Mutations in a minibinder designed against a bacterial mobilization protein

Target, a bacterial mobilization protein or one domain of it: MTYQENRNKGGRPKAMKGKARTKTISTRLTLAEWKAVMKRITGTGKKPSHFLRDLLLYGKVVSARTQEDRQQIRMLEGGCNNLNQLAKMAHQQGFSLLKGKIMDLLDEFNKIIERI

Starting binder, 87 residues: MKEAFGELTNILIELFEENIEENESIAKRAKKPAVKAAFEKQTKMEEADAASLKKNAEKLSPRQIKAIAEKLLADVKKMEGVWAQDD

The predicted pose of the binder on its target:
């Protein structure tokens, strides 16, 4: 089998041509660093390229997705056996997290206002 | 003070965007038409508020930005209650 199966996929619109990933960023790691990074990637179940691209583009988004994934796992472990129930509980947890973040932000604004 | 104020304002904008994404996701999954409509309406309002905040942030006082954050918190609490009604 040649390595042509990912080229010329027939159905791809030309408007998507500008979305091709053609640029590379690289770095070198010590063996210990390599092992730590690969352990984290393997723990997510993602391909290394997807993990690294997500981390580079959406550093805090990667953390948010990881938190969301762990919330979903906890809901299943808590006895939630319905995917619709799981999704509803995930959104409820999202409200709780967002409220906390806004409250922390308000505390910081109050500190600035008190200095006036 | 100016730099700390700008950083907090950027965080608020990010929280708006997180909330908008959450409200959009809920609107797609809502079972009751009234709940879906409420989330669609809230999403559009918050998109406009976030855009206005991004445009005008440097003109607003700390108290004005705090008031915007307080409104966002109140709206999050409101929409949490609306979501609970979508049995």
């Amino acid at each position: 089998m040649t390595y042509q199966e990912n080229r010329n996929k027939g159905g791809r619109p030309k408007a998507m041509k500008g979305k091709a990933r053609t640029k590379t960023i690289s770095t070198r790691l010590t063996l210990a660093e390599w092992k730590a990074v690969m352990k984290r990637i393997t723990g997510t179940g993602k391909k290394p390229s997807h993990f690294l691209r997500d981390l580079l583009l959406y550093g805090k988004v990667v953390s948010a997705r990881t938190q969301e994934d762990r919330q979903q796992i906890r809901m299943l472990e808590g006895g939630c056996n319905n995917l619709n129930q799981l999704a509803k509980m995930a959104h409820q947890q999202g409200f709780s997290l967002l409220k906390g973040k806004i409250m922390d932000l308000l505390d910081e604004f109050n500190k600035i206002i008190e200095r006036i | 003070m100016k730099e700390a104020f700008g950083e907090l304002t950027n965080i608020l904008i990010e929280l708006f965007e997180e909330n908008i994404e959450e409200n959009e996701s809920i609107a797609k999954r809502a079972k009751k038409p009234a709940v879906k409509a409420a989330f669609e309406k809230q999403t559009k309002m918050e998109e406009a508020d976030a855009a206005s905040l991004k445009k005008n942030a440097e003109k607003l006082s700390p108290r004005q930005i705090k008031a915007i954050a307080e409104k966002l918190l109140a709206d999050v609490k409101k929409m949490e209650g609306v979501w609970a009604q979508d049995d």

All structures and outcomes described here were predicted by computation, and none was measured in an experiment.

The starting binder lay along a helical stretch of the target. Its first and third helices covered a nonpolar strip formed by target Phe95, Leu98, Ile102, Leu105, Leu106, Phe109, Ile112 and Ile113, bordered by the target's polar Lys88, His91, Lys99, Lys101 and Glu108. Each step was made on the best design so far, called the reference, and compared with it.

1. The mutation p.Trp83Tyr left predicted affinity about the same, and the starting design remained the reference. In the binder's third helix, tyrosine rested against target Lys88, His91 and Phe95, as tryptophan had. A few neighbouring contacts were lost, but either aromatic ring appeared to suit this patch.

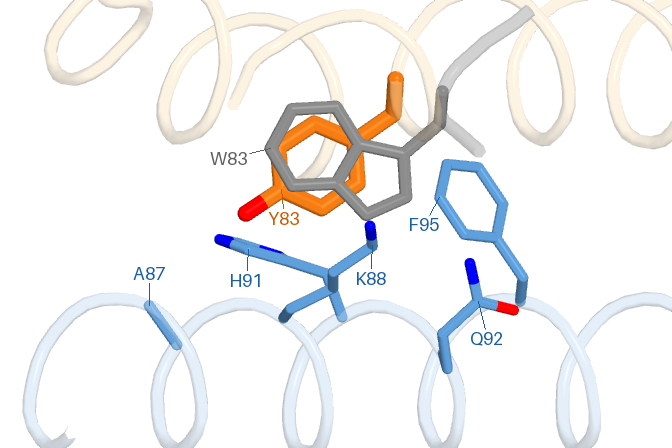
Binder p.Trp83Tyr beside target Ala87, Lys88, His91, Gln92 and Phe95, with the old side chain gray, the new one orange and target residues blue. Throughout, dashed lines are the polar contacts of just the one model drawn; the text counts only contacts that most of the models share.

2. With p.Leu72Phe, predicted affinity fell sharply, and the mutation was rejected. Leucine in the third helix had lain against target Ile102. The variant could not be placed reliably on the target, so its contacts were unknown, but the larger, rigid ring may not have fitted the space.

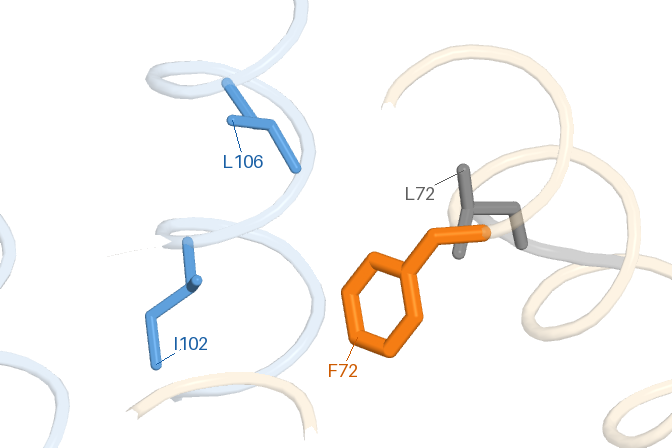
Binder p.Leu72Phe with target Ile102 and Leu106.

3. The mutation p.Arg63Tyr made no appreciable difference to the modelled interaction and was not kept. Both side chains, near the start of the third helix, touched target Ile113. That contact probably needed only some nonpolar surface, which an arginine stem and a tyrosine ring can each supply.

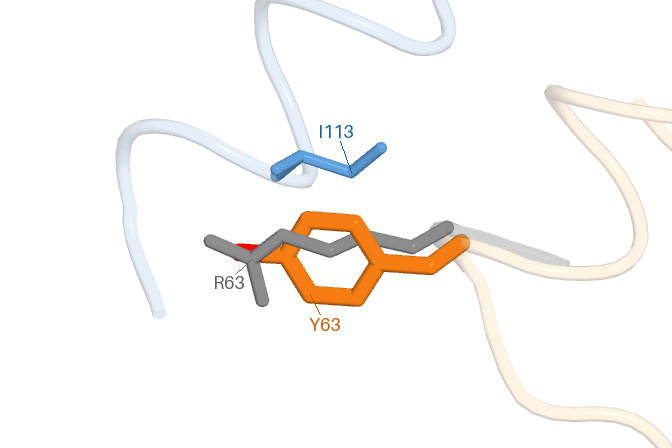
Binder p.Arg63Tyr with target Ile113.

4. After p.Glu14Lys, predicted affinity was essentially unchanged, and the reference stood. Neither residue at this first-helix position made steady contact with the target, which may explain why reversing the charge mattered so little.

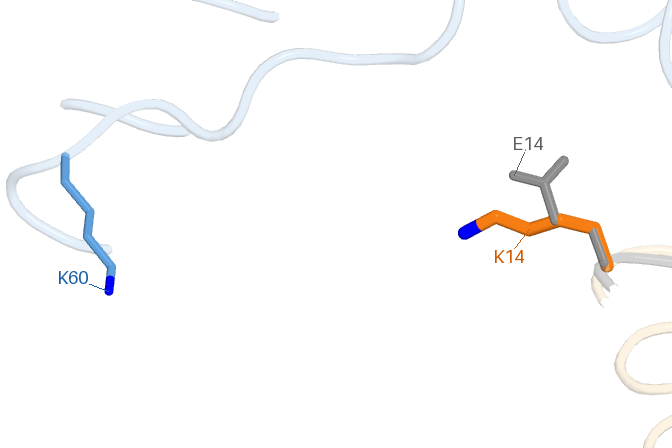
Binder p.Glu14Lys with target Lys60.

5. Together, p.Ala4Arg, p.Asn19Phe and p.Ile65Leu gave a better predicted binder, which became the reference. In the first helix, binder Ala4 had only grazed target Ile112, whereas Arg4 formed a salt bridge with target Glu108. Binder Phe19 kept asparagine's contact with target Leu98 and also reached Phe95. In the third helix, binder Leu65 met target Phe109 as isoleucine had. The charge pair and the added nonpolar cover were both plausible contributors, but no mutation was tested alone.

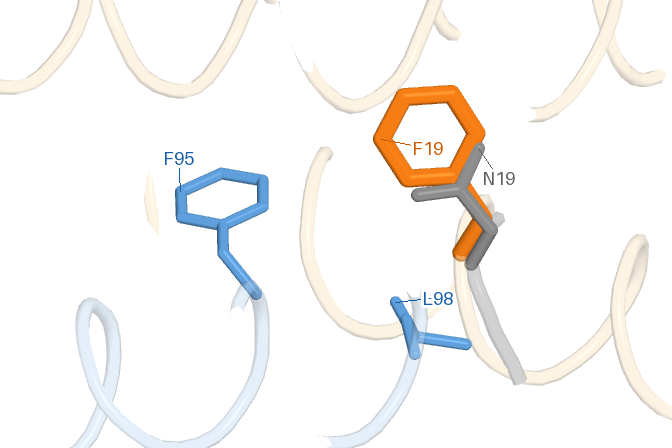
Binder p.Asn19Phe with target Phe95 and Leu98.

6. The modelled interaction was about as strong with p.Leu15Phe, so leucine stayed. The ring, on the first helix, retained contacts with target Leu98, Lys101 and Ile102 and added Leu105. Losses elsewhere, including the contact of binder Met79 with target Phe95, may have offset the addition.

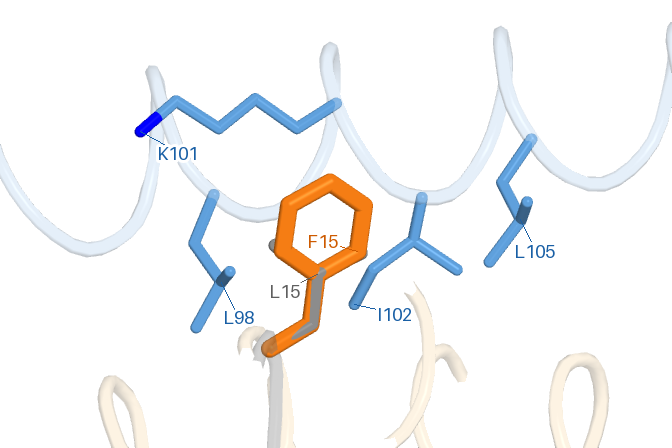
Binder p.Leu15Phe with target Leu98, Lys101, Ile102 and Leu105, the old binder laid onto the new pose.

7. Predicted affinity held level with p.Glu22Ile, which was not carried forward. Glutamate in the first helix had hydrogen-bonded to target His91 and touched Phe95. Isoleucine gave up that bond and sat against target Gly94 and Phe95, suggesting that nonpolar contact could stand in for the polar one.

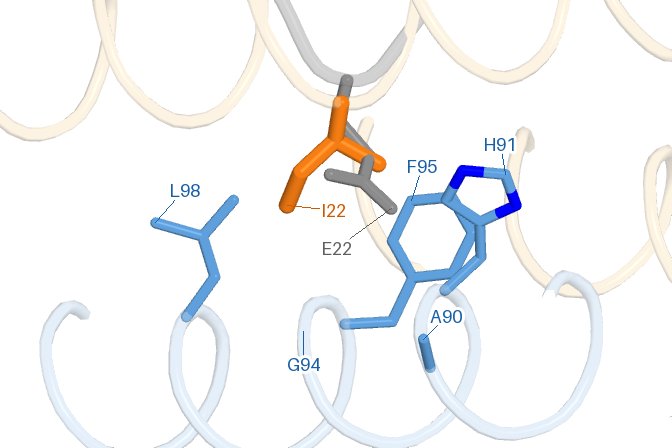
Binder p.Glu22Ile with target His91, Gly94 and Phe95.

8. The combination of p.Phe19Thr, p.Glu22Gln and p.Ala69Leu produced a comparable predicted binder and left the reference in place. Binder Thr19 lost target Phe95 and scarcely reached Leu98, while binder Gln22 hydrogen-bonded to the backbone of target His91 and touched Gly94 and Leu98. In the third helix, binder Leu69 extended alanine's contact with target Leu106 to Ile102, Leu105 and Phe109. Gains and losses may have cancelled.

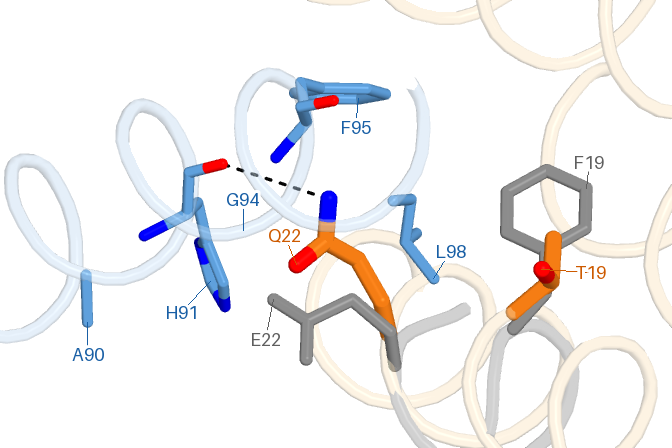
Binder p.Glu22Gln and p.Phe19Thr with target His91, Gly94, Phe95 and Leu98.

9. With p.Phe5Ile, the modelled interaction got stronger, and this variant became the reference. Phenylalanine, early in the first helix, had leaned on target Phe109. Isoleucine met target Ile112 instead, and binder Arg4 also settled against that residue, although binder Arg29 lost a hydrogen bond to target His91. The smaller, branched side chain may have let this end of the helix sit more snugly.

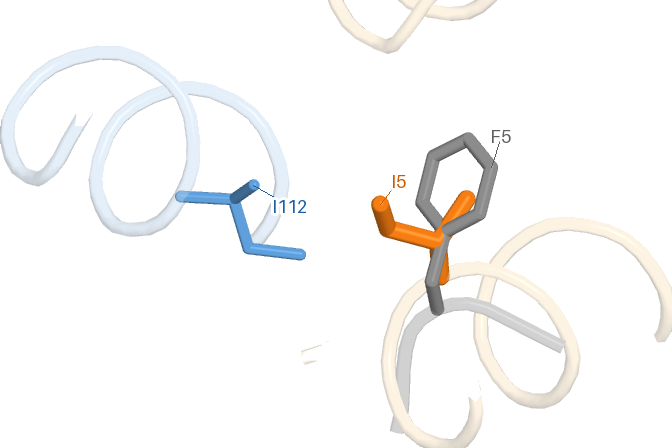
Binder p.Phe5Ile with target Ile112, the old binder laid onto the new pose.

10. Introducing p.Glu7Ala, p.Glu24Lys and p.Ser25Asn hardly moved predicted affinity, and none was retained. Positions 7 and 24 of the binder's first helix had no steady target contact before or after. Binder Ser25 had hydrogen-bonded to target His91, which asparagine only brushed, so that bond seemed dispensable.

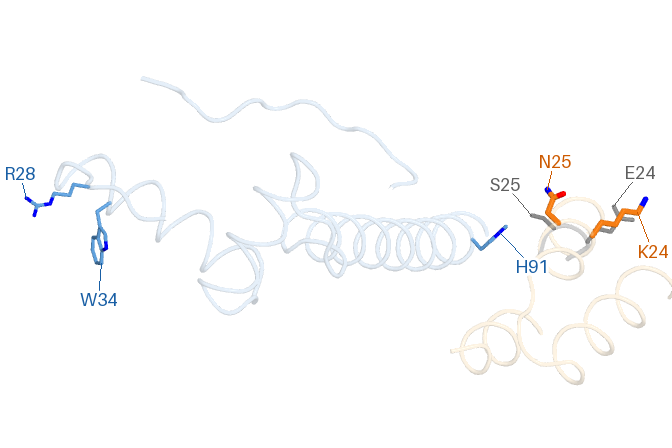
Binder p.Ser25Asn and p.Glu24Lys with target Arg28, Trp34 and His91.

11. After p.Arg29Ile, predicted affinity rose, and the variant was adopted as the reference. Arginine, late in the first helix, had touched target Ala87, whereas isoleucine lay against target Thr44, outside the original strip. Binder Glu21 gained a hydrogen bond to target His50, and binder Ser25 traded its bond to target His91 for contact with Lys46. Binder Phe19 lost target Phe95. A compact nonpolar side chain apparently helped the helix engage this second patch.

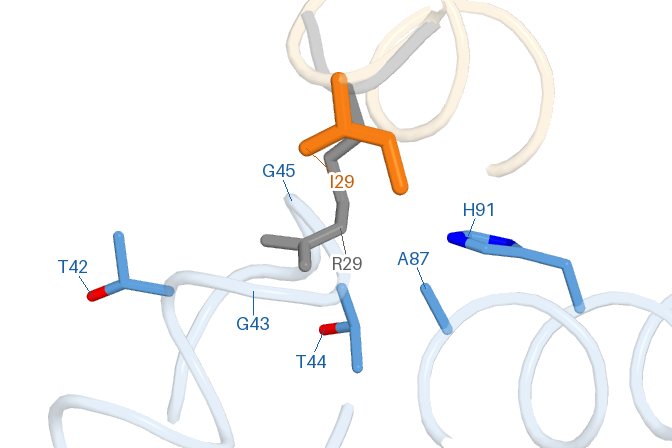
Binder p.Arg29Ile with target Thr44, Gly45, Ala87 and His91, the old binder laid onto the new pose.

12. The mutation p.Ile29Lys made a poorer predicted binder and was discarded. Lysine left target Thr44 and only skimmed Ala87 and His91. Binder Asn10, Glu21 and Ser25 lost their respective interactions with target Met16, His50 and Lys46. Like arginine, this long, charged residue seemed ill suited to holding the second patch.

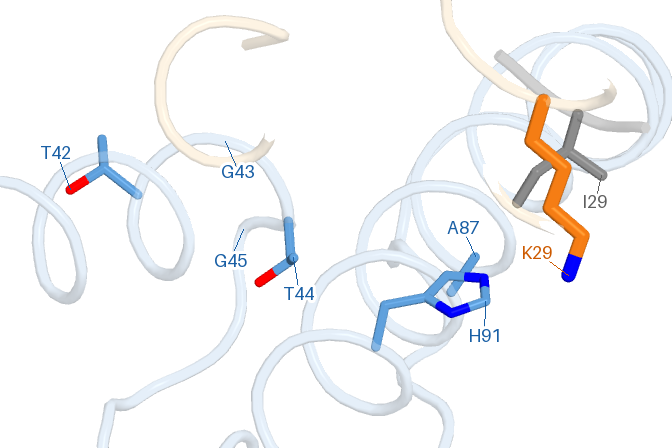
Binder p.Ile29Lys with target Thr44, Gly45, Ala87 and His91.

13. With p.Glu80Thr, the modelled interaction kept roughly its strength, and the reference was unchanged. Glutamate in the third helix had touched target Phe95 and formed a salt bridge with Lys99, while threonine simply rested against that lysine. Binder Phe19 and Val76 picked up contact with target Phe95, perhaps compensating.

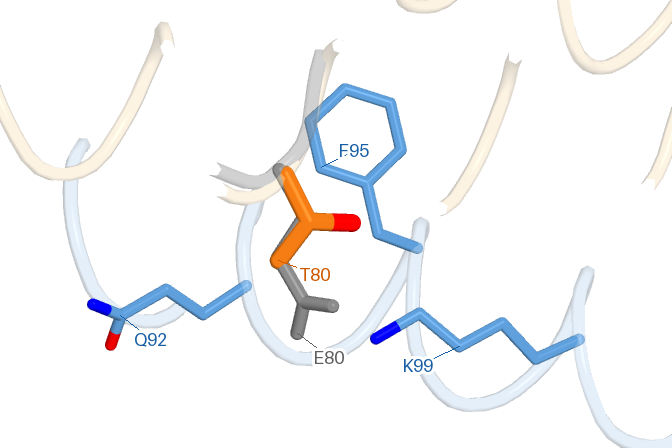
Binder p.Glu80Thr with target Gln92, Phe95 and Lys99.

14. When p.Leu12Glu, p.Glu22Trp and p.Arg63Val were combined, the modelled interaction got weaker, and all were dropped. Binder Glu12 still met target Leu105, but placed a charge on the nonpolar strip. Binder Trp22 lay against target His91 and Gly94 without the former hydrogen bond, and binder Val63 kept target Ile113. Interactions with target Met16, Lys46 and His50 were lost. Burying a carboxylate was a plausible cost, though it could not be separated from the other mutations.

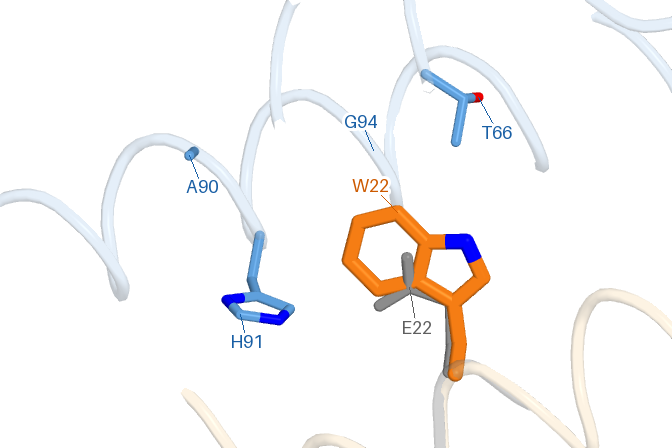
Binder p.Glu22Trp with target Ala90, His91 and Gly94, the old binder laid onto the new pose.

15. With p.Ile29His, predicted affinity fell, so isoleucine remained. Histidine lost target Thr44 and found no steady partner, and the same interactions with target Met16, Lys46 and His50 disappeared as with lysine. This supported the inference that the position preferred an aliphatic side chain to a polar one.

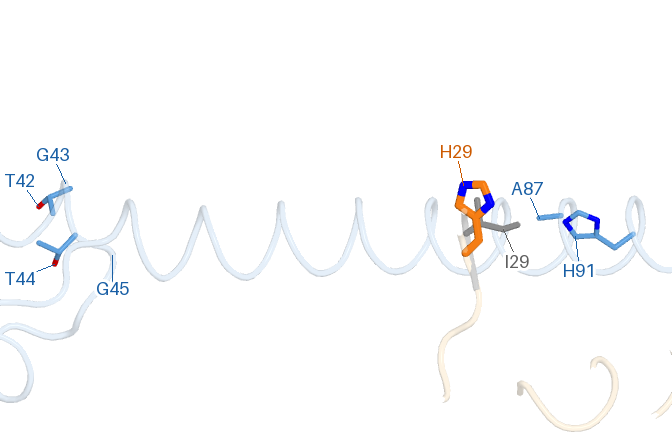
Binder p.Ile29His with target Thr44, Gly45, Ala87 and His91.

16. The mutation p.Glu21Asp gave a roughly equal predicted binder and was not adopted. Glutamate in the first helix had hydrogen-bonded to target His50, whereas the shorter aspartate hardly reached target Lys47 or His50. That bond alone was therefore unlikely to explain the gain in step 11.

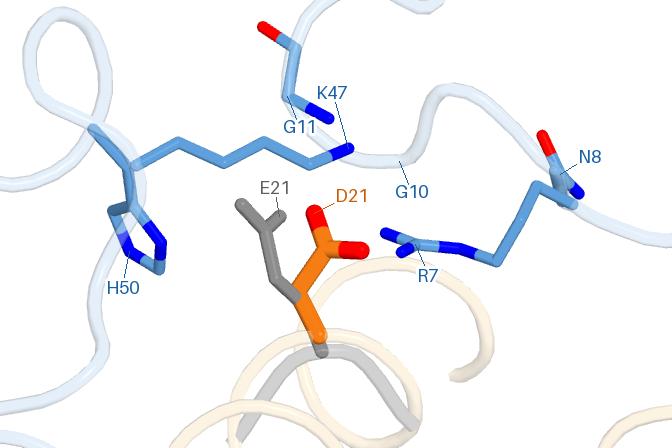
Binder p.Glu21Asp with target Lys47 and His50.

17. Following p.Glu14Ser, predicted affinity stayed about where it was, and the reference was kept. Glutamate had made only glancing contact with target Met16, and serine had no steady partner. As in step 4, this binder position appeared to contribute little.

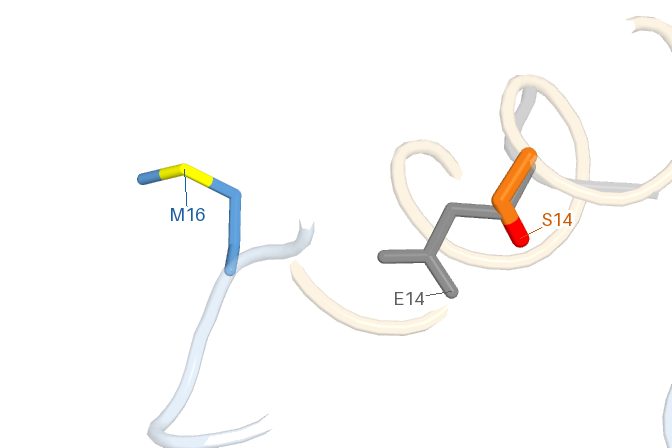
Binder p.Glu14Ser with target Met16.

18. Combining p.Phe19Ile, p.Glu80Met and p.Trp83Arg yielded a far poorer predicted binder, which was rejected. Binder Ile19 kept target Leu98 and added Ile102, while binder Met80 kept target Phe95 but lost the salt bridge to Lys99. Binder Trp83 had covered target Lys88, His91 and Phe95, whereas arginine merely grazed Lys88 and Gln92. The binder shifted and lost interactions with target Met16, Lys46 and His50. Since the salt bridge had been dispensable in step 13, removal of the ring at position 83 was a reasonable suspect, but it was not isolated.

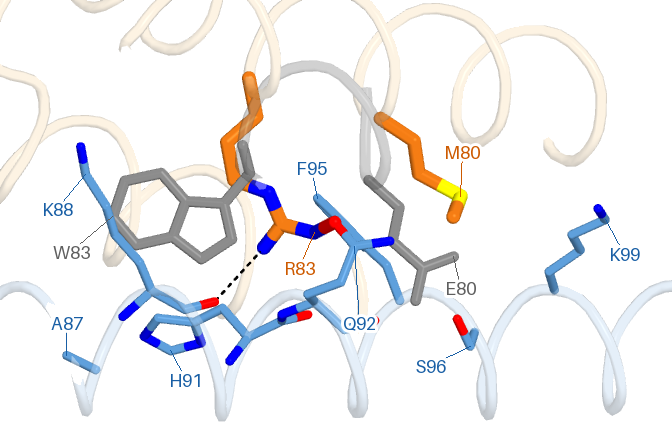
Binder p.Trp83Arg and p.Glu80Met with target Lys88, His91, Gln92, Phe95 and Lys99.

The best design overall was the reference from step 11, a far better predicted binder than the start. It carried p.Ala4Arg, p.Phe5Ile, p.Asn19Phe, p.Arg29Ile and p.Ile65Leu.

Final binder: MKERIGELTNILIELFEEFIEENESIAKIAKKPAVKAAFEKQTKMEEADAASLKKNAEKLSPRQLKAIAEKLLADVKKMEGVWAQDD

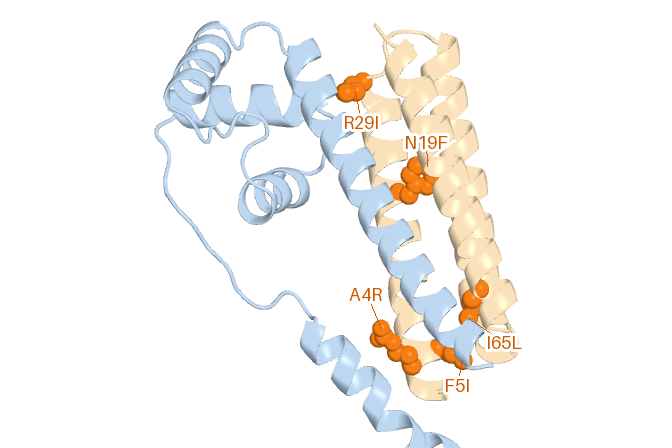
The final complex, with the target pale blue, the binder pale orange and side chains that differ from the start as orange spheres.

The predictions favored a binder that covered the target's nonpolar strip with mostly aliphatic side chains, including binder Leu8, Leu12, Leu15, Leu65, Leu72 and Leu73. The clearest individual preferences were for isoleucine at binder position 5, against target Ile112, and at position 29, against target Thr44. Binder Arg4, Phe19 and Leu65, facing target Glu108, Leu98 and Phe109, were favored as a group, and either tryptophan or tyrosine served at binder position 83, beside target His91 and Phe95. Binder positions 14, 21, 22, 63 and 80 tolerated the single mutations tried. The predictions argued against phenylalanine at binder position 72 and against arginine, lysine or histidine at 29. Less certainly, because the evidence came from combined mutations, they also disfavored a charged residue at binder position 12 or 83.